Editing a minibinder against a short chain dehydrogenase

A threonine, set in a loop just beyond a largely hydrophobic strand, marked one end of the site on our target, a short chain dehydrogenase from Bacillales.

The target sequence, possibly just one domain of the protein, was: MNKLKGKIALVTGASRGIGRSIALHLAQAGALVVVHYSKRKEEAESVVDQIKQDGGSAFAISADLSTFNDINNALLIIS

The starting design, a 68-residue minibinder, was: QRLNPEDRSAVVIPGDPDLSPAERRQEQREIIRVVHSIARDLGFVARARRFLDRVRFLVVRRRAAAQQ

Backbone model:
């Protein structure tokens, strides 16, 4: 139920489709969900609203996919 | 519902960098249980590997900028 309490989960492409479903489930597991989108702001805000209605925590962030690749690569290089 | 590169998602979860090996294994088990629950709800029960091809779960460990 709260298996991810205290965790942060960044979900890329989370405004619709499989990314949205994952964001909702991660929030139900107790994570603070960062809903990433590139173009569909309204859909991303709807995901955040749904998470909050379900008792979870989330916020949306707009970012270029290449920017997230850079961040992701830096995190993955950590050895 | 797949095959579109924009329909892929990545999940990046910062892991606790100071966990013991046993605690790290427990952290991974809990994340895997959440992954399985999601896959089940989306109908991927027998095909969890195909689910993970659509969604990459990355647990990343934070590090100090330098250790010296």
């Amino acid at each position: 139920m709260n298996k991810l309490k205290g965790k942060i989960a960044l979900v890329t492409g989370a405004s619709r489709g499989i990314g949205r479903s994952i964001a909702l489930h991660l929030a139900q597991a107790g994570a603070l969900v960062v809903v990433h989108y590139s173009k569909r702001k309204e859909e991303a805000e709807s995901v955040v609203d749904q998470i909050k209605q379900d008792g979870g925590s989330a916020f949306a962030i707009s970012a270029d996919l290449s920017t997230f690749n850079d961040i992701n690569n830096a995190l993955l290089i950590i050895s | 519902q797949r095959l579109n590169p924009e329909d892929r998602s990545a999940v990046v979860i910062p892991g606790d960098p100071d966990l013991s090996p046993a605690e790290r294994r427990q952290e991974q088990r809990e994340i895997i249980r959440v992954v399985h629950s999601i896959a089940r709800d989306l109908g991927f029960v027998a095909r969890a590997r195909r689910f993970l091809d659509r969604v990459r779960f990355l647990v990343v460990r934070r590090r100090a900028a330098a250790q010296q």

All structures and outcomes here were computed predictions, and none was confirmed by experiment.

The binder's first strand ran along the target's strand, its A10 and V12 making backbone hydrogen bonds with that threonine, T12, and with target L10. The binder's helix laid V34, I38 and L42 across target L4, I18, H25, L26 and their neighbors, while its E27 formed a salt bridge with target K7.

The first variant, A10Y+V11Y, put tyrosines into the binder's first strand, where A10 had hydrogen-bonded to target T12 and V11 had rested on target L26. The calculation strongly disfavored it. No reliable binding pose emerged, perhaps because the paired strands lacked room for a large ring, though either edit could have been responsible.

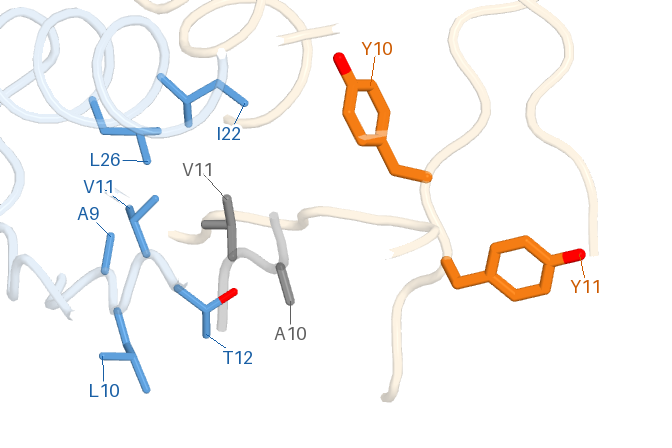
A10Y+V11Y overlaid on the earlier design's pose, with old side chains gray, new ones orange and target residues, including T12, I22 and L26, blue. In every panel, a dashed line is a polar contact in that particular model; the text goes by what most predictions agree on, which may be fewer bonds.

S9A removed the hydroxyl from a serine in the same strand that had hydrogen-bonded to the backbone of target T12. This edit was expected to enhance affinity and was carried forward. A9 only grazed target T12, I18 and G19, but binder A10 now packed against T12, while binder R54 left I18. A small nonpolar side chain may have let the strand settle more comfortably.

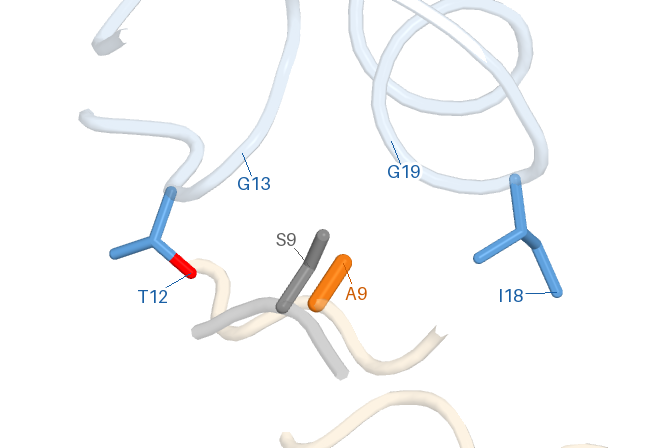
S9A beside target T12, G13, I18 and G19.

A10W+V60R enlarged the alanine lying against target T12 and charged a third-strand valine that by then had no steady partner. A large reduction in affinity was expected. W10 kept the hydrogen bonds to T12 and reached target L75 and I77, but the binder shifted, bringing its A9, V11 and F44 to target I78. This variant could not show which edit caused the shift.

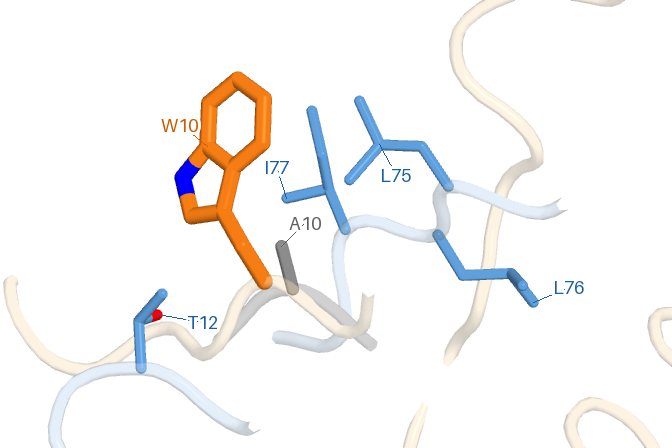
A10W with target T12, L75, L76 and I77.

In the binder's helix, D41H replaced an aspartate that had touched target H25 at the start but had no stable contact in the best design so far. It was heavily disfavored by the calculation. H41 both hydrogen-bonded to H25 and leaned against it, so the contacts did not explain the loss.

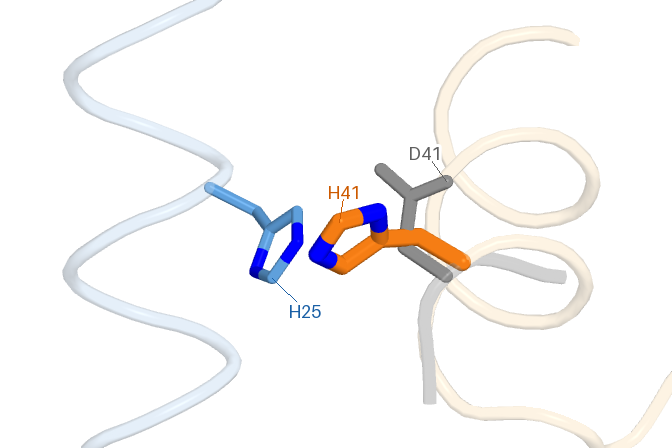
D41H next to target H25.

R62Y changed a binder loop arginine that had no lasting contact with the target. The variant was expected to reduce affinity. Y62 hydrogen-bonded to the backbone of target N72 and lay against L75 and L76, and binder D7 met target I18. Once again added contacts brought no predicted benefit, and the cause was unclear.

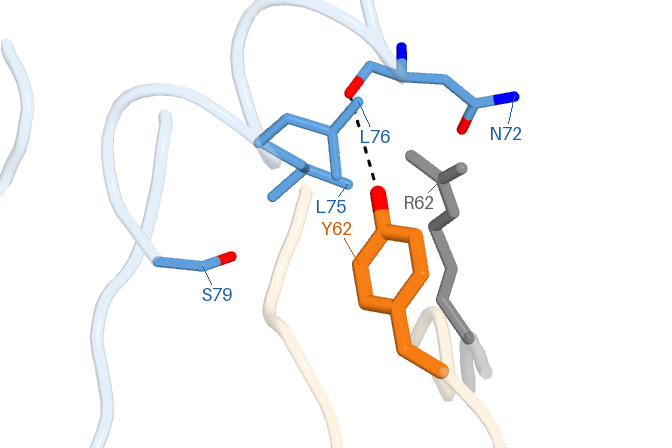
R62Y with target N72, L75, L76 and S79.

V34L lengthened a binder helix residue that sat against target K3 and L4. The calculation disfavored it by a wide margin. Leucine touched the same residues, leaving no obvious explanation, although the space there may have suited only the shorter valine.

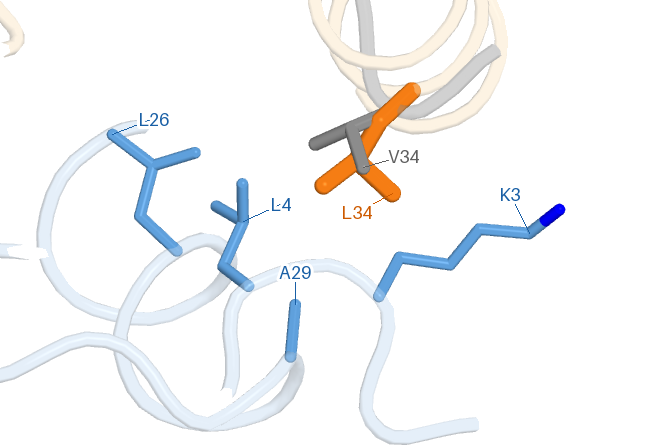
V34L among target K3, L4, L26 and A29.

A10I+E27N placed a branched side chain beside target T12 and removed the helix glutamate that had paired with target K7. Affinity was expected to fall sharply, and the binder could not be placed with confidence. Neutral asparagine could not form the salt bridge, and isoleucine might have crowded the strand, but their effects were not separated.

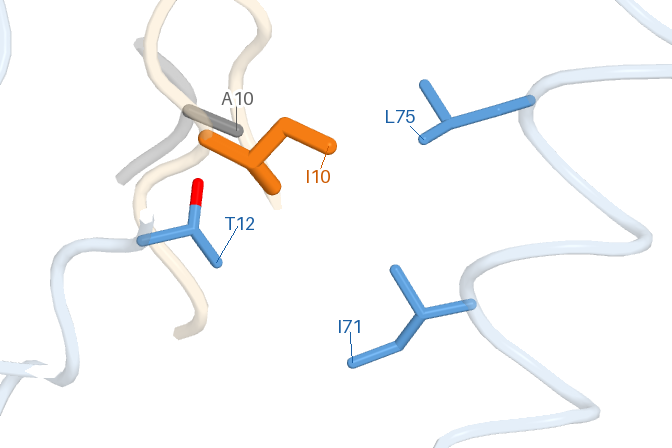
A10I with target T12, I71 and L75.

D7G+A10W combined glycine at a binder loop position that had brushed target I18 with tryptophan in place of the alanine on target T12. This pair was expected to enhance affinity greatly, and it joined S9A in the best design so far. G7 still only brushed I18, and W10 kept the hydrogen bonds and packing at T12. The new contacts lay elsewhere, with binder V11 reaching target V11 and I22, and binder I31 reaching target K7. A more flexible loop and a larger side chain may have seated the strand better, though neither edit was tested alone.

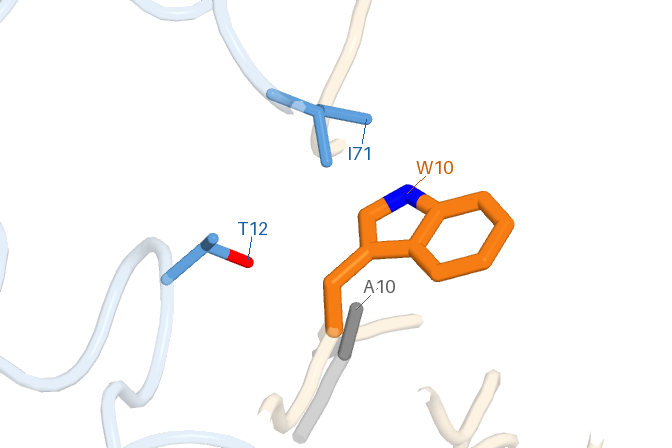
A10W beside target T12 and I71.

N4A trimmed a binder loop asparagine that had touched target T12 and hydrogen-bonded to its backbone. Predicted affinity was essentially unchanged, and the edit was not kept. A4 still touched T12, suggesting that the hydrogen bond had added little, as often happens when water can serve as a substitute partner.

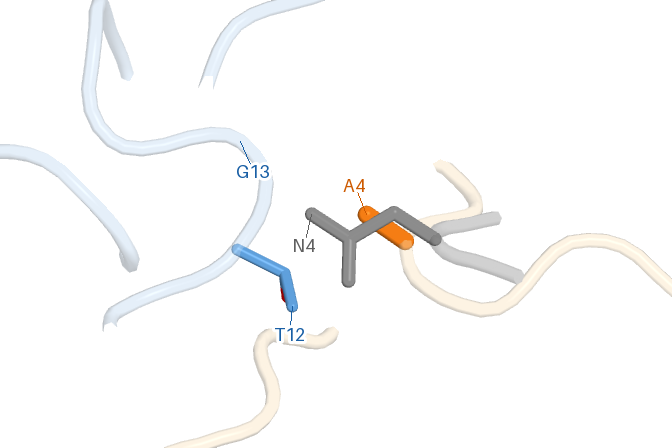
N4A near target T12 and G13.

F51A+R54I altered the binder's second and third strands, where F51 had skimmed target N72 and R54 had rested on target L75. The calculation was indifferent, so the pair was set aside. A51 had no steady partner, I54 made only glancing contact with N72 and L75, and binder P14 came off target I8. These contacts seemed to carry little of the interface.

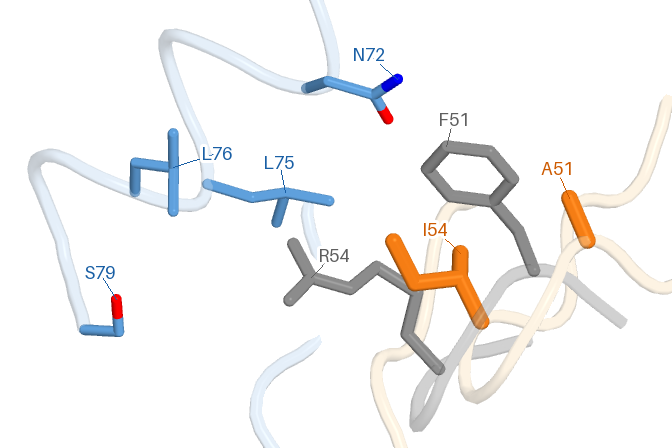
F51A+R54I with target N72, L75, L76 and S79.

L3H+V11Y changed a loop leucine that lay against target L65, S66 and I71, and the strand valine nestled among target V11, I22 and L26. It was strongly disfavored by the calculation and gave no dependable pose. Both variants containing V11Y had now ended this way, which hinted that tyrosine was too large for that hydrophobic patch, although each carried another edit.

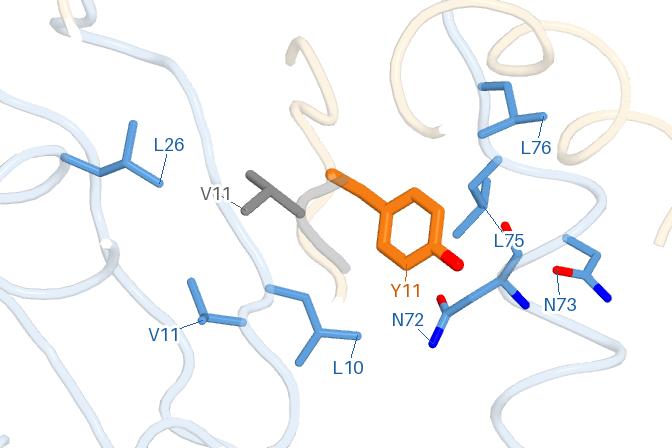
V11Y with target residues including L10, V11, L26 and L75.

A9S+R61E restored the original serine and reversed a charge in the binder's third strand, at positions that both touched target I18. Expected affinity stayed about level, and neither edit was retained. S9 regained its hydrogen bond to the backbone of target T12, while E61 still lay against I18. Alanine's earlier advantage may have depended on its surroundings, or the glutamate may have offset its loss.

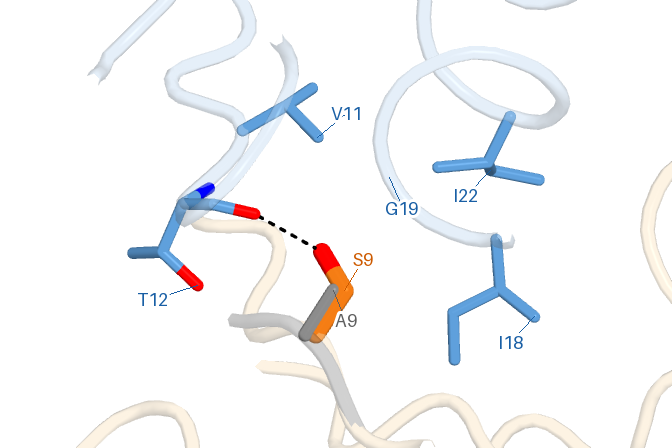
A9S with target V11, T12, I18, G19 and I22.

L3M+P14I replaced the leucine on target L65, S66 and I71 and the first-strand proline on target I8. The pair was expected to reduce affinity substantially. I14, having the backbone NH that proline lacks, hydrogen-bonded to I8, but M3 found no steady partner and the pose moved. The binder's helix gained contacts with target H25 and A29, while binder V11, I13 and I31 lost target L26, A9 and K7, respectively. Losing the leucine anchor was a plausible but unproven cause.

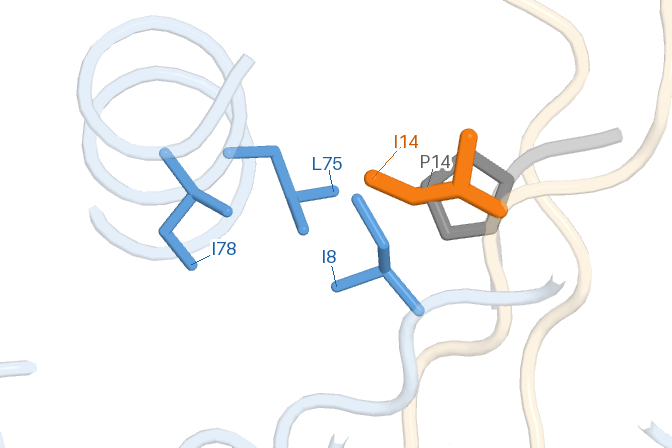
P14I with target I8, L75 and I78.

Q1K+V35W edited the binder's first residue, lightly touching target S66, and a helix valine just within reach of target L26. The calculation strongly disfavored the combination and settled on no trustworthy pose. Tryptophan may have been too bulky to fit between the helices, though a role for the lysine could not be excluded.

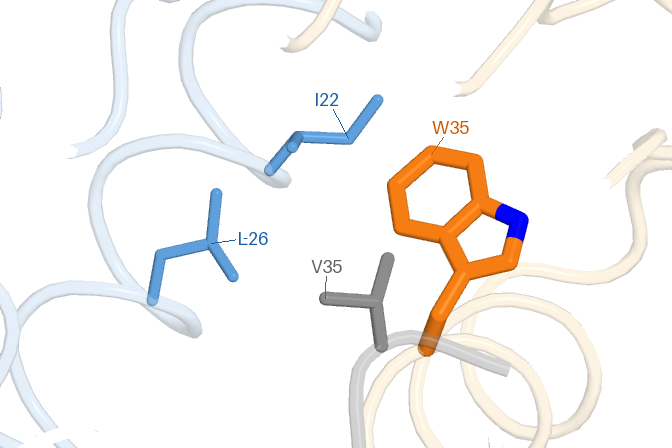
V35W near target I22 and L26.

V60R was then made alone, at a third-strand position that now grazed target I18. It was expected to reduce affinity severely, and no convincing pose was found. Such a faint contact hardly explained the loss, so the valine may have supported the binder's own fold, or a charge may have been unwelcome nearby. The result also made V60R the likelier culprit in A10W+V60R.

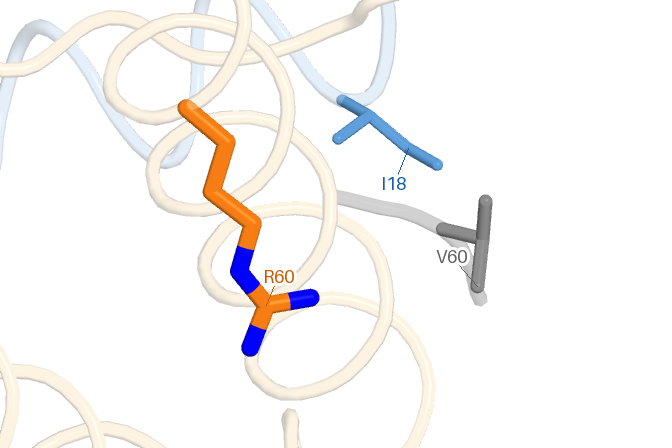
V60R overlaid on the earlier design's pose, near target I18.

L42W+R61V changed the helix leucine covering target S21, I22 and H25, along with the arginine on target I18. This variant was heavily disfavored by the calculation. W42 hydrogen-bonded to H25 and packed against it alone, V61 scarcely reached I18, and binder R33 came close to the similarly charged target K3. Lost packing and repulsion probably outweighed the new hydrogen bond.

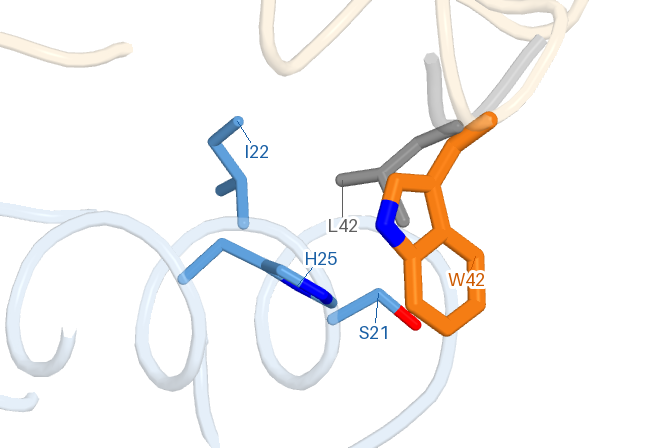
L42W against target S21, I22 and H25.

P14K exchanged the strand proline resting on target I8 for lysine. No appreciable change in affinity was expected, and the proline stayed. K14 traded that packing for a backbone hydrogen bond with I8, and binder F51 settled onto target N72. Proline thus seemed dispensable, which cast more suspicion on L3M in the earlier L3M+P14I variant.

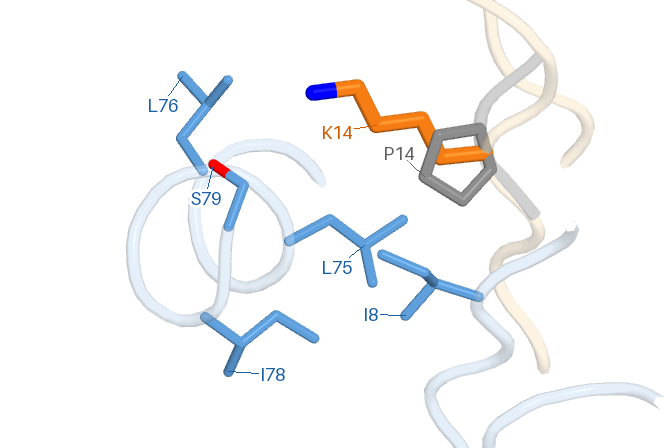
P14K with target I8, L75, L76, I78 and S79.

I38S put a small polar residue in the binder's helix, where isoleucine had lain across target H25 and L26. The calculation disfavored it. S38 touched H25 and hydrogen-bonded to it but no longer reached L26, and the polar contact apparently did not repay the lost hydrophobic one.

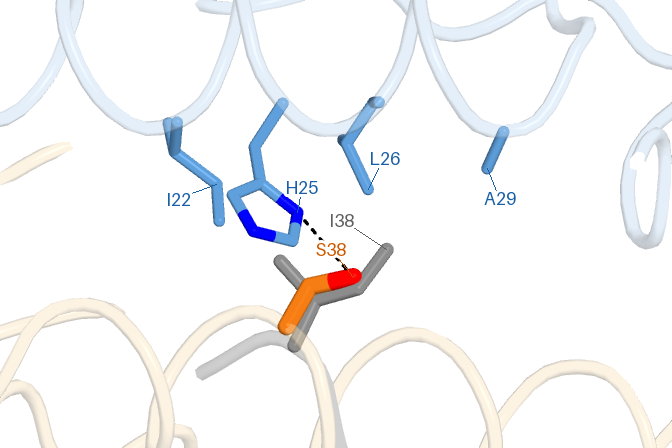
I38S with target I22, H25, L26 and A29.

I38H replaced the same isoleucine on target H25 and L26 with a polar ring. It was expected to reduce affinity greatly. H38 hydrogen-bonded to H25 and touched target A29 but left L26, and binder V11 lost target I22. Like serine, histidine probably served this hydrophobic spot poorly, and its bulk may also have disturbed the neighboring strand.

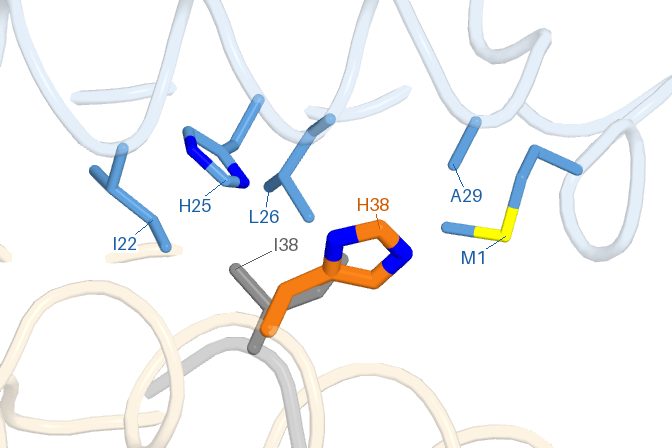
I38H with target M1, I22, H25, L26 and A29.

The best design overall carried D7G+S9A+A10W, had a confidently predicted interface, and was strongly favored over the start by the calculation.

Its sequence was: QRLNPEGRAWVVIPGDPDLSPAERRQEQREIIRVVHSIARDLGFVARARRFLDRVRFLVVRRRAAAQQ

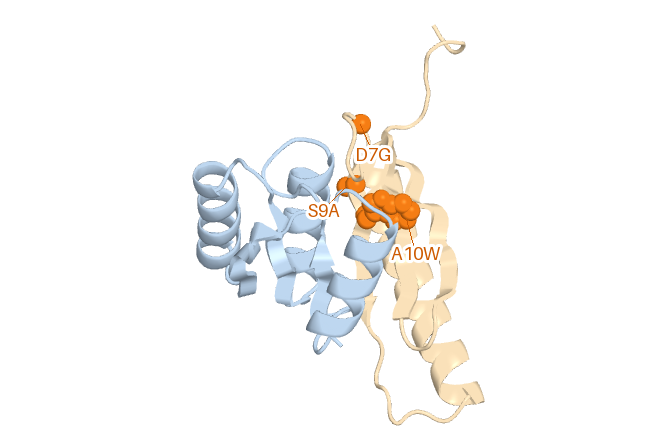
The whole final complex, with the target pale blue, the binder pale orange and the side chains changed by D7G+S9A+A10W as orange spheres.

Against this target, the predictions favored a binder strand paired through its backbone with target L10 and T12. On that strand they preferred a compact hydrophobic V11 facing target I22 and L26, a small residue at position 9, and tryptophan at position 10 together with glycine at loop position 7. Along the binder's helix they favored aliphatic side chains of matching size: V34 on target K3 and L4, I38 on H25 and L26, and L42 on S21, I22 and H25. The best design also kept L3 against target L65 and I71, and E27 opposite target K7, although the evidence for these, as for binder V11 and L42, came only from paired edits.

The predictions tolerated the changes tried at binder positions 4, 51 and 54, as well as lysine at 14. They argued against polar residues at 38, leucine at 34, histidine at 41, arginine at 60 and tyrosine at 62, and less certainly against large aromatics at 11, 35 and 42. Every variant that added a hydrogen bond to target H25 was disfavored, so the calculations pointed toward preserving the strand pairing and its close hydrophobic packing ahead of adding polar contacts.